How can a small protein grip a surface where tryptophans and exposed glycine backbone lie among charged side chains? That is the problem posed by this site on the methylated-DNA-(protein)-cysteine S-methyltransferase DNA binding protein. Nothing here is measured at the bench: all structures and outcomes are computed.

Target sequence: MQQEPDEFAELVLEVAERIPPGRVLSYGDVAELLGRGGPRQVGRVMARWGGGVPWWRVIRADGSPPPGHEVRALQEYLAEGTPLGQDGTRVDMRRARWDGRS

Starting minibinder, 72 residues: MDYERFANKVDPEKGGIEFADFAAEVIASGAEDEFLRVLEEHEDKFGELRSMFLFFLRRFKKRGLLRRYLRR

Predicted starting complex, target first:
Amino acid sequence: MQQEPDEFAELVLEVAERIPPGRVLSYGDVAELLGRGGPRQVGRVMARWGGGVPWWRVIRADGSPPPGHEVRALQEYLAEGTPLGQDGTRVDMRRARWDGRS
Amino acid sequence: MDYERFANKVDPEKGGIEFADFAAEVIASGAEDEFLRVLEEHEDKFGELRSMFLFFLRRFKKRGLLRRYLRR
């Protein structure tokens, strides 16, 4: 029962699927867009179920990709034209943050 | 054999990204029934991974997303 995504998890995954290439949201941004939950709960959903969606577009507020997946995420950012910070290891959140519109 | 060894290494709470890549390869090779059998033989140990695999199986087939996750 609790082994499958619940309603909240499905909502998080749907938001992640809607983020355009080249844009990102933080975990907290996703929670704010949904009006429920918090960054920790969103992060748990992404860590468990996010492999089925563009998980590299849902990241920490400081622009860091999910730990352990930095190389794969950077490949995706380069392919999508996602703005990166000066050191090339983090997303430039100011430029890359999606406004939630589509 | 390789299925059980891989499954032993996956943390179901944190390993969803790696597991989805593996699941895509299992599905592309037509081995989903074989992998499920391994997980079901040890349900007390792999029950969560079985649920995760069925979730990814449904999503990959439903939207034709499998190509996105296969590496060439």

The binder meets the target through its second, fourth and fifth helices. Each round edits the parent, the best design so far. Residues belong to the binder unless marked as the target's.

Q: Round 1 puts glutamine in place of Pro12, phenylalanine in place of Lys14 and histidine in place of Gly47. What follows?

A: The predicted effect is negative, and the parent stays. Loop residues Pro12 and Lys14 only graze target Arg48 and Ala47, as Gly47 in helix 4 does target Gln3. The variant cannot be placed reliably, and these faint contacts do not explain why.

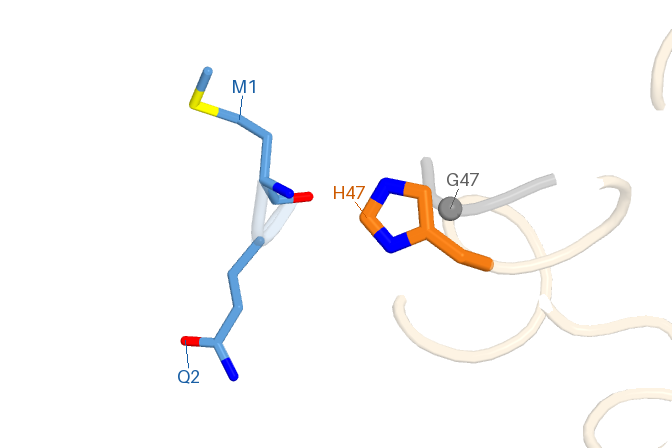
Histidine (orange) in place of Gly47 (gray), with target Met1 and Gln2 (blue). Throughout, dashed lines are the polar contacts of just the one model drawn; some don't hold up in repeat predictions, and the text doesn't count them.

Q: What comes of round 2, with valine in place of Glu18, glutamate in place of Arg59 and tyrosine in place of Leu65?

A: Predicted binding is about the same, so the parent is retained. Val18 gives up a hydrogen bond to target His69, and Glu59 turns a salt bridge with target Glu17 into a meeting of like charges. Tyr65 rests more fully against target Gly52, which may offset those losses.

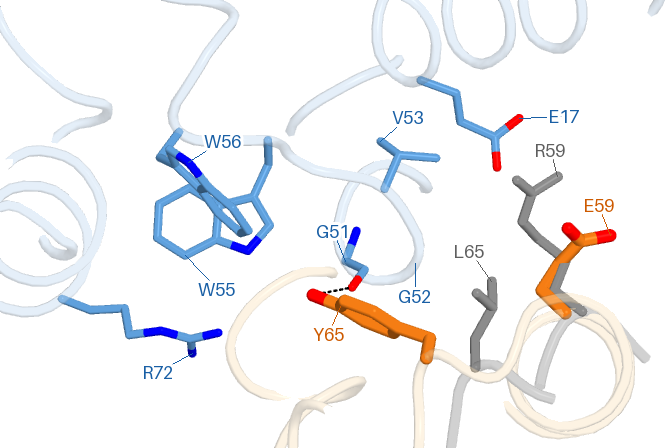
Tyrosine in place of Leu65 and glutamate in place of Arg59, with target Glu17, Gly52 and Trp56.

Q: Round 3 tries asparagine in place of Gly16, proline in place of Ile17 and phenylalanine in place of Glu48. How does it fare?

A: It is predicted to bind far worse and is dropped. In the parent, Gly16 hydrogen-bonds backbone to backbone with target Ala47, Ile17 lies against target Trp55 and His69, and Glu48 pairs with target Arg48. No dependable pose emerges, so any of these could matter.

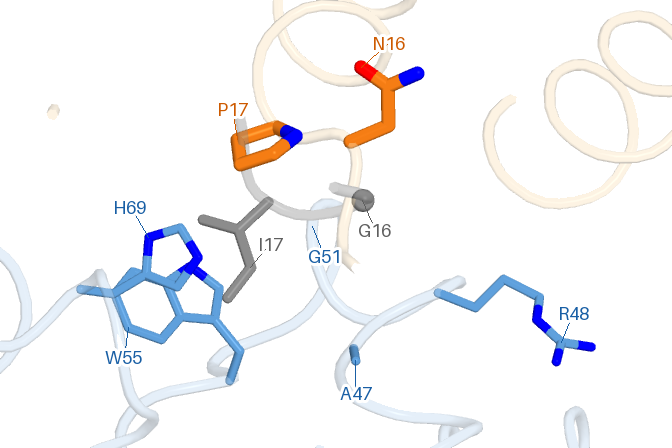
Proline in place of Ile17 and asparagine in place of Gly16, with target Ala47, Trp55 and His69.

Q: What about round 4, with leucine in place of Gly15, alanine in place of Ser51 and glutamate in place of Tyr69?

A: The predicted effect is negative, and the parent stands. Gly15 skims target Ala47, Ser51 leans on target Gln3, and Tyr69 hydrogen-bonds to the backbone of target Gly51 and Val53. Glutamate may suit that uncharged stretch poorly, but the variant's placement is uncertain.

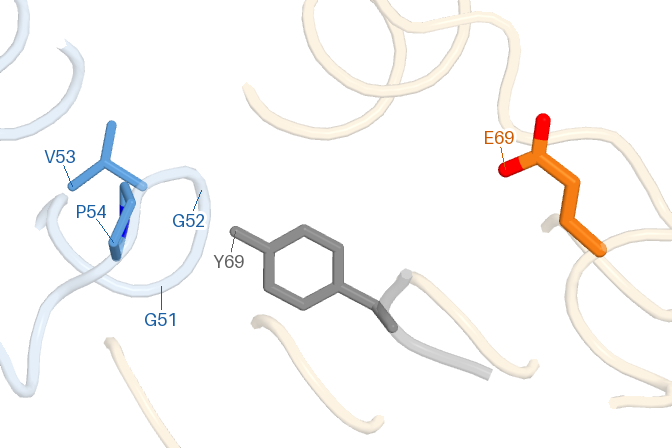
Glutamate in place of Tyr69, overlaid on the parent's pose, with target Gly51 through Pro54.

Q: Round 5 makes one edit, leucine in place of Lys14. Does it matter?

A: The design is predicted to bind worse and is set aside. Lys14 hardly reaches target Ala47, and the variant has no trustworthy pose, so contacts offer no explanation. This loop position may simply prefer a polar side chain.

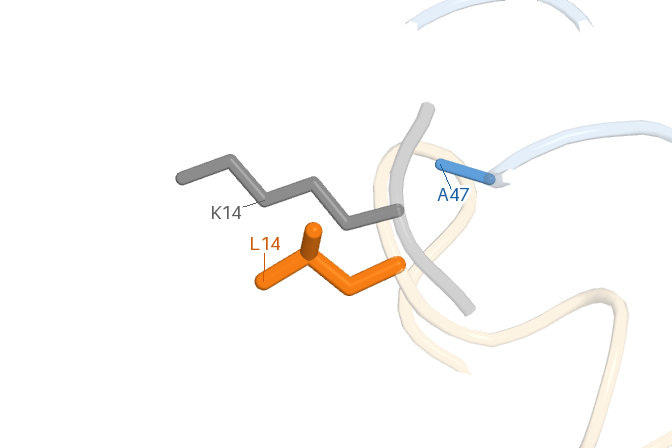
Leucine in place of Lys14, with target Ala47.

Q: Round 6 brings glutamate in place of Asp21, arginine in place of Glu25 and tyrosine in place of Arg68. What is the effect?

A: The predicted effect is positive, and all three edits enter the parent. Arg68 in helix 5 has no lasting contact, whereas Tyr68 settles against target Trp56 and Glu76 and makes a backbone hydrogen bond with target Arg72. Ile17 also reaches target Pro66, and Arg59 meets target Gly52. Position 21 loses its salt bridge to target Arg72 and position 25 stays off the interface, making the new ring the likeliest cause, though it is not tested alone.

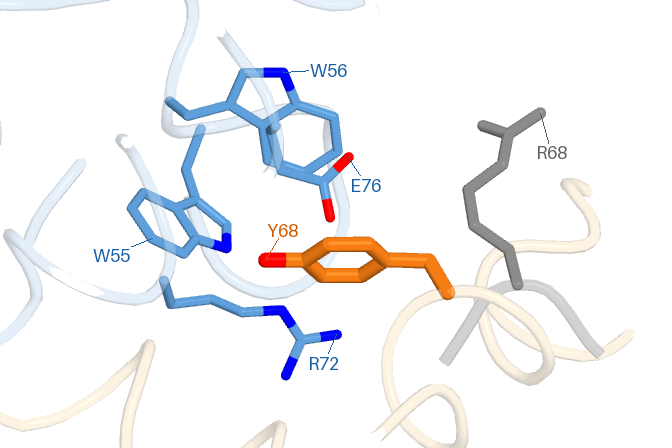
Tyrosine in place of Arg68, with target Trp56, Arg72 and Glu76.

Q: How does round 7 turn out, with isoleucine in place of Glu13, phenylalanine in place of Gly47 and asparagine in place of Ser51?

A: Worse binding is predicted, so none is kept. Phe47 gains packing against target Gln3, but Asn51 lacks serine's hydrogen bond to it. Ile13 also removes a negative charge near target Arg44 and Arg48, perhaps weakening a loose attraction.

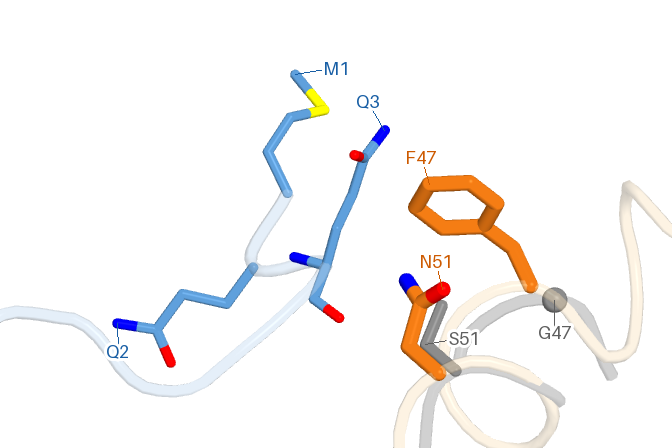
Asparagine in place of Ser51 and phenylalanine in place of Gly47, with target Met1 through Gln3.

Q: Round 8 uses aspartate in place of Gly16, tyrosine in place of Ile17 and methionine in place of Leu65. What happens?

A: The predicted effect is strongly negative, leaving the parent unchanged. Asp16 loses the backbone hydrogen bond to target Ala47. Tyr17 bonds to the backbone of target Met46 but leaves target Pro66, while Met65 spreads across target Val53, Pro54 and Trp56. The added contacts apparently cannot make up for disturbing helix 2.

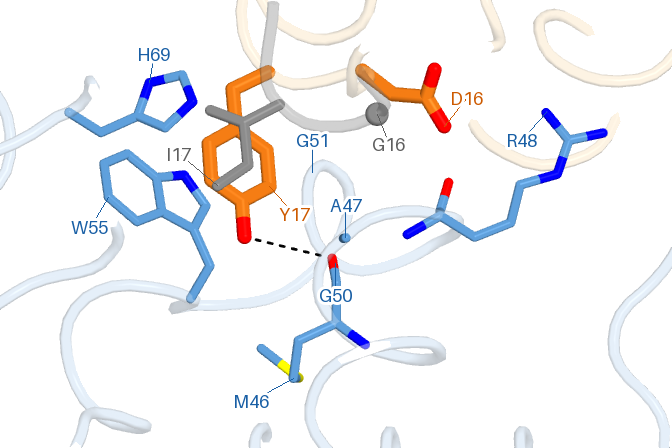
Tyrosine in place of Ile17 and aspartate in place of Gly16, with target Met46, Ala47 and Trp55.

Q: In round 9, what does threonine in place of Phe56 do?

A: The variant is predicted to bind worse, and Phe56 stays. From helix 4, its ring covers target Trp49, Gly51 and Gly52, while threonine makes no stable contact. Glycines leave their backbone exposed, and threonine is probably too short to reach it.

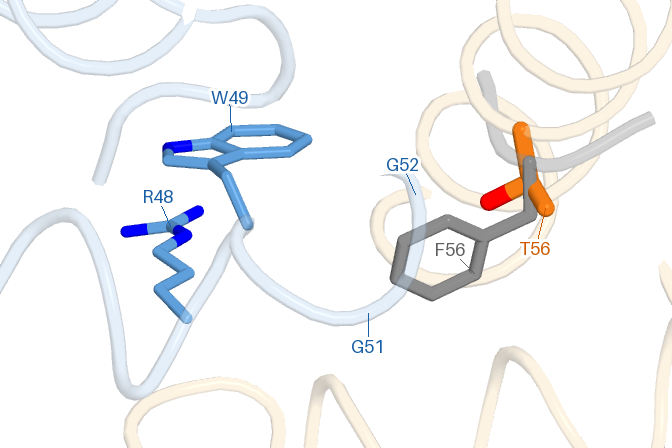
Threonine in place of Phe56, with target Trp49, Gly51 and Gly52.

Q: Round 10 combines glutamate in place of Ile17, valine in place of Phe60 and lysine in place of Arg71. With what result?

A: Predicted binding is far worse, and the edits are discarded. Ile17 nestles against target Trp55, Pro66 and His69, Phe60 brushes target Gly51, and Arg71 pairs with target Glu76. The variant lacks a reliable pose, but burying a charge at position 17 is a plausible cost.

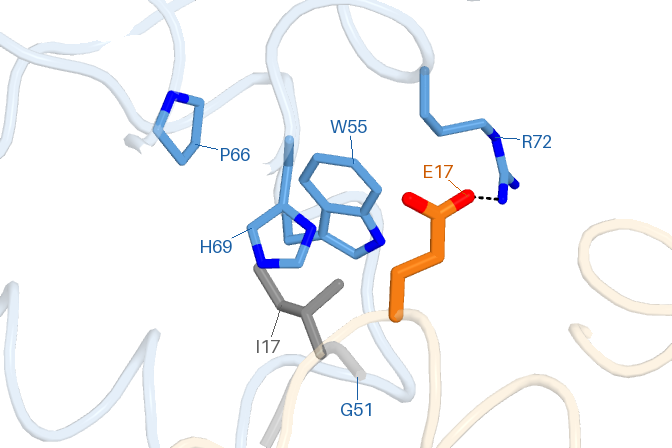
Glutamate in place of Ile17, with target Trp55, Pro66 and His69.

Q: What does round 11 show for methionine in place of Phe55?

A: The predicted effect is negative, so Phe55 remains. This helix 4 ring spans target Pro5, Leu13 and Trp49, and methionine misses the leucine. Nearby, Arg58 loses its salt bridge to target Glu4. The patch seems to want a broad side chain as well as a hydrophobic one.

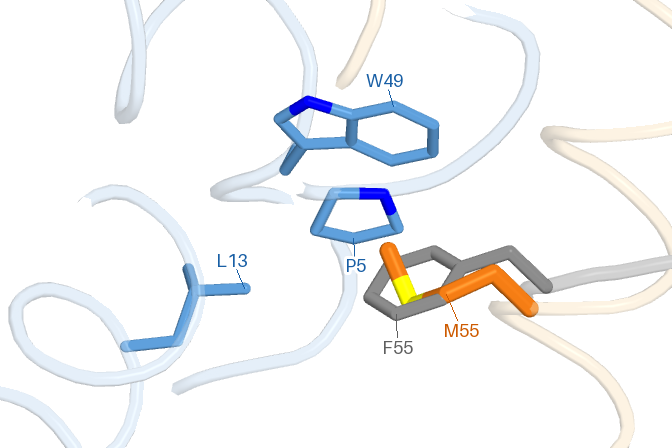
Methionine in place of Phe55, with target Pro5, Leu13 and Trp49.

Q: Round 12 has methionine in place of Arg63, arginine in place of Tyr69 and serine in place of Arg71. How does it compare?

A: The predicted effect is roughly neutral, and the parent continues. Salt bridges to target Glu17 and Glu76 go, as do Tyr69's hydrogen bonds to target Gly51 and Trp55. Ser71, however, replaces a like charge beside target Arg72 with hydrogen bonding, which may compensate.

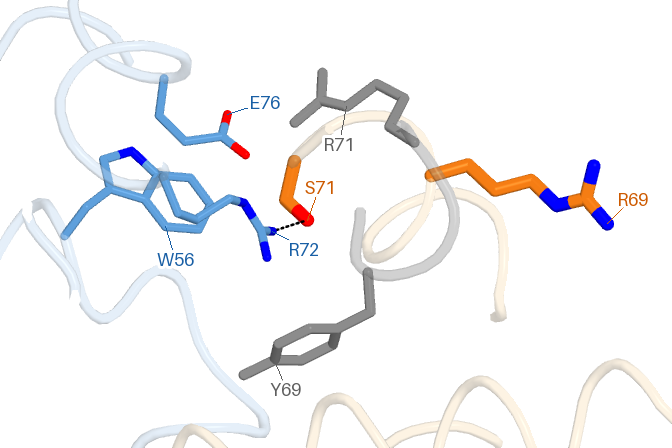
Arginine in place of Tyr69 and serine in place of Arg71, the parent overlaid on the new pose, with target Trp56, Arg72 and Glu76.

Q: In round 13, how does phenylalanine in place of Leu65 fare?

A: It is predicted to bind better and becomes the parent. Leucine in helix 5 meets only target Gly52, while the ring extends over target Val53, Pro54 and Trp56 too. That wider nonpolar cover appears to outweigh Arg59's lost contact with target Gly52.

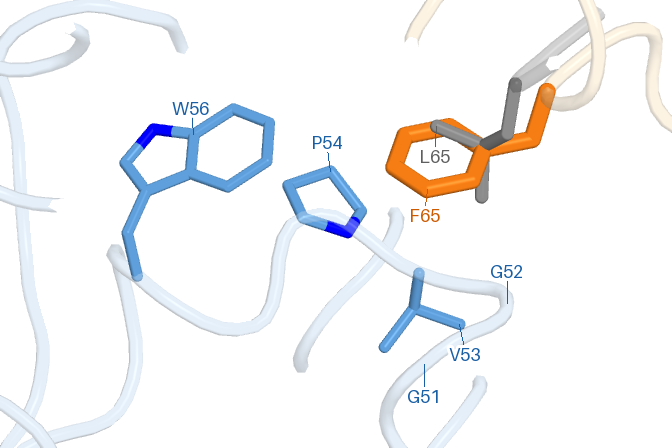
Phenylalanine in place of Leu65, with target Gly52, Val53, Pro54 and Trp56.

Q: Round 14 puts leucine in place of Phe65, arginine in place of Tyr68 and phenylalanine in place of Tyr69. What follows?

A: The predicted effect is negative, and nothing carries forward. Leu65 falls out of steady contact, and Arg68 trades packing on target Trp56 and Glu76 for a like charge near target Arg57. Phe69 still rests on the target but, lacking a hydroxyl, loses the hydrogen bond to target Gly51.

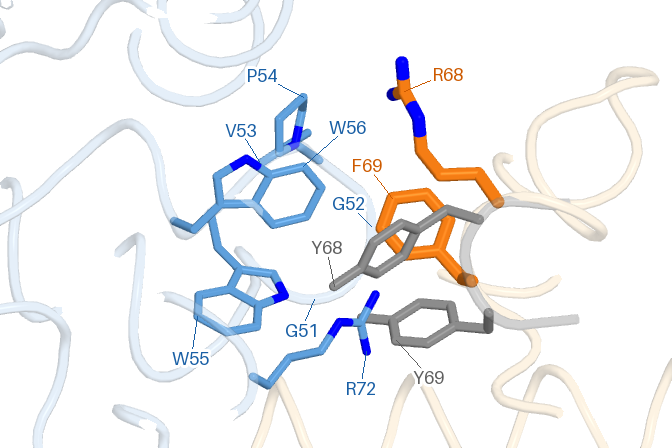
Arginine in place of Tyr68 and phenylalanine in place of Tyr69, with target Gly51, Val53 and Trp56.

Q: What about round 15, with glutamate in place of Gly16, lysine in place of Arg63 and glutamine in place of Phe65?

A: This design is predicted to bind far worse and is not kept. Its pose is unresolved, but the edits put at risk Gly16's backbone bond to target Ala47, Arg63's salt bridge to target Glu17 and Phe65's nonpolar packing around target Pro54.

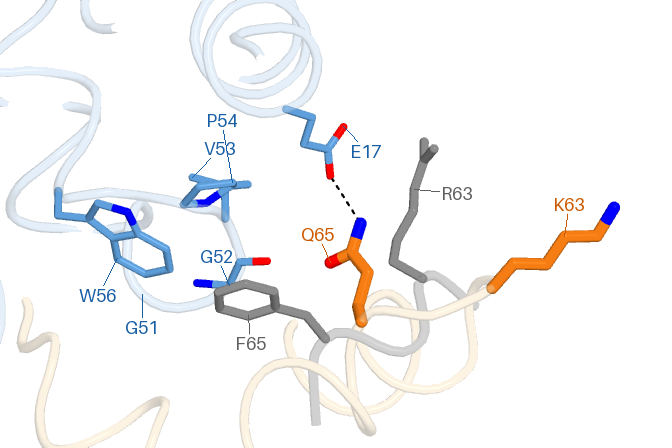
Glutamine in place of Phe65 and lysine in place of Arg63, with target Glu17, Pro54 and Trp56.

Q: Round 16 tries leucine in place of Ala7, tyrosine in place of Phe22 and serine in place of Arg67. What is the effect?

A: Better binding is predicted, and all three join the parent. These positions, in helices 1, 2 and 5, make no lasting target contact before or after. Tyr68 gains packing against target Arg72, while Glu21 loses a salt bridge it makes to that residue in the parent. The contacts leave the gain unexplained; an effect on the binder's own fold is possible.

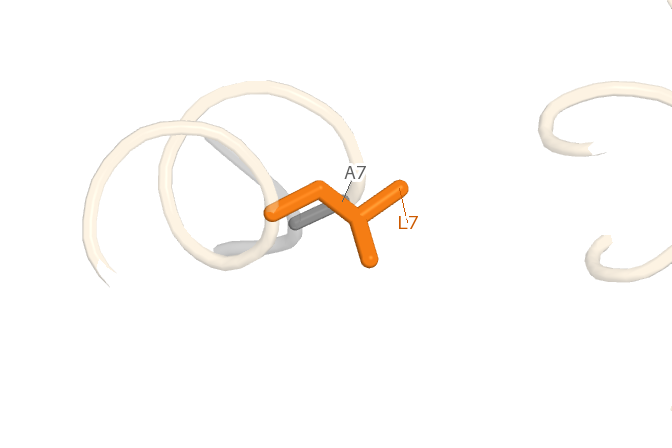
Leucine in place of Ala7, with no target residue near enough to show.

Q: How does round 17 go, with histidine in place of Glu43, leucine in place of Glu48 and valine in place of Phe65?

A: The predicted effect is strongly negative, so the parent holds. His43 loses a glancing contact with target Met1, and Leu48 packs there instead of pairing with target Arg48. Val65 scarcely reaches target Gly52. The missing ring and salt bridge may both contribute.

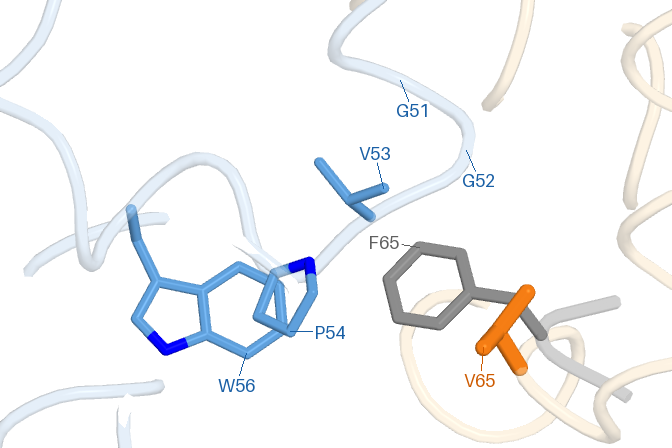
Valine in place of Phe65, with target Gly52, Pro54 and Trp56.

Q: Round 18 brings aspartate in place of Glu13, asparagine in place of Ile17 and glutamate in place of Tyr68. What happens?

A: The variant is predicted to bind far worse and is dropped. It has no credible pose. Glu13 is peripheral, so the likelier costs are polar replacements for Ile17 against target Trp55 and for Tyr68 against target Trp56, where glutamate could also repel target Glu76.

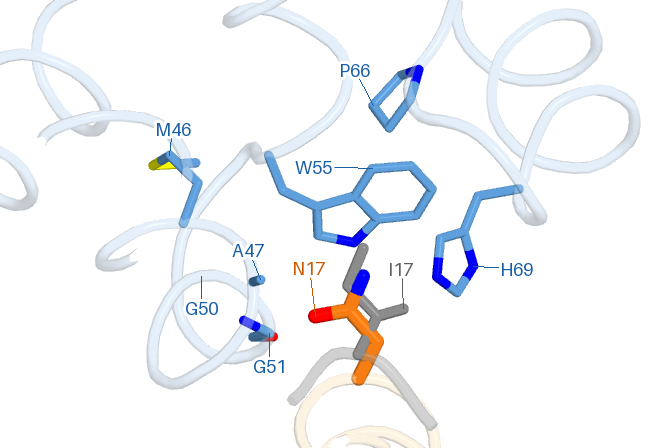
Asparagine in place of Ile17, with target Trp55, Pro66 and His69.

The best design carries the edits of rounds 6, 13 and 16. It has a confidently modelled interface and is predicted to bind far better than the start.

Final sequence: MDYERFLNKVDPEKGGIEFAEYAARVIASGAEDEFLRVLEEHEDKFGELRSMFLFFLRRFKKRGFLSYYLRR

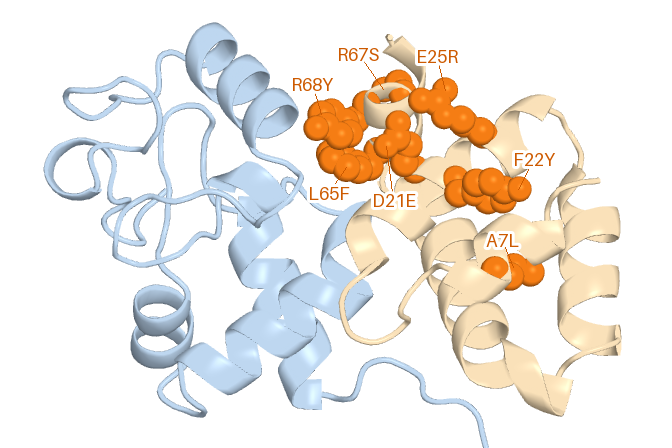
The final complex, with the target pale blue, the binder pale orange and side chains that differ from the start as orange spheres.

The predictions favor aromatic rings over the target's stretch from Trp49 to Trp56. Single edits support phenylalanine at binder positions 55, 56 and 65, while grouped edits point to tyrosine at 68. In helix 2, they favor glycine at 16 and a compact hydrophobe, isoleucine, at 17: every variant replacing either is predicted to bind far worse, though always alongside other edits. Around this core, the modelled interface pairs Glu48 with target Arg48, Arg58 with target Glu4, and Arg59 and Arg63 with target Glu17, although variants losing either of the last two bridges come out about level. The changes to avoid are shrinking the central rings, putting polar or charged side chains on the nonpolar patches, enlarging Gly16 and making loop residue Lys14 hydrophobic.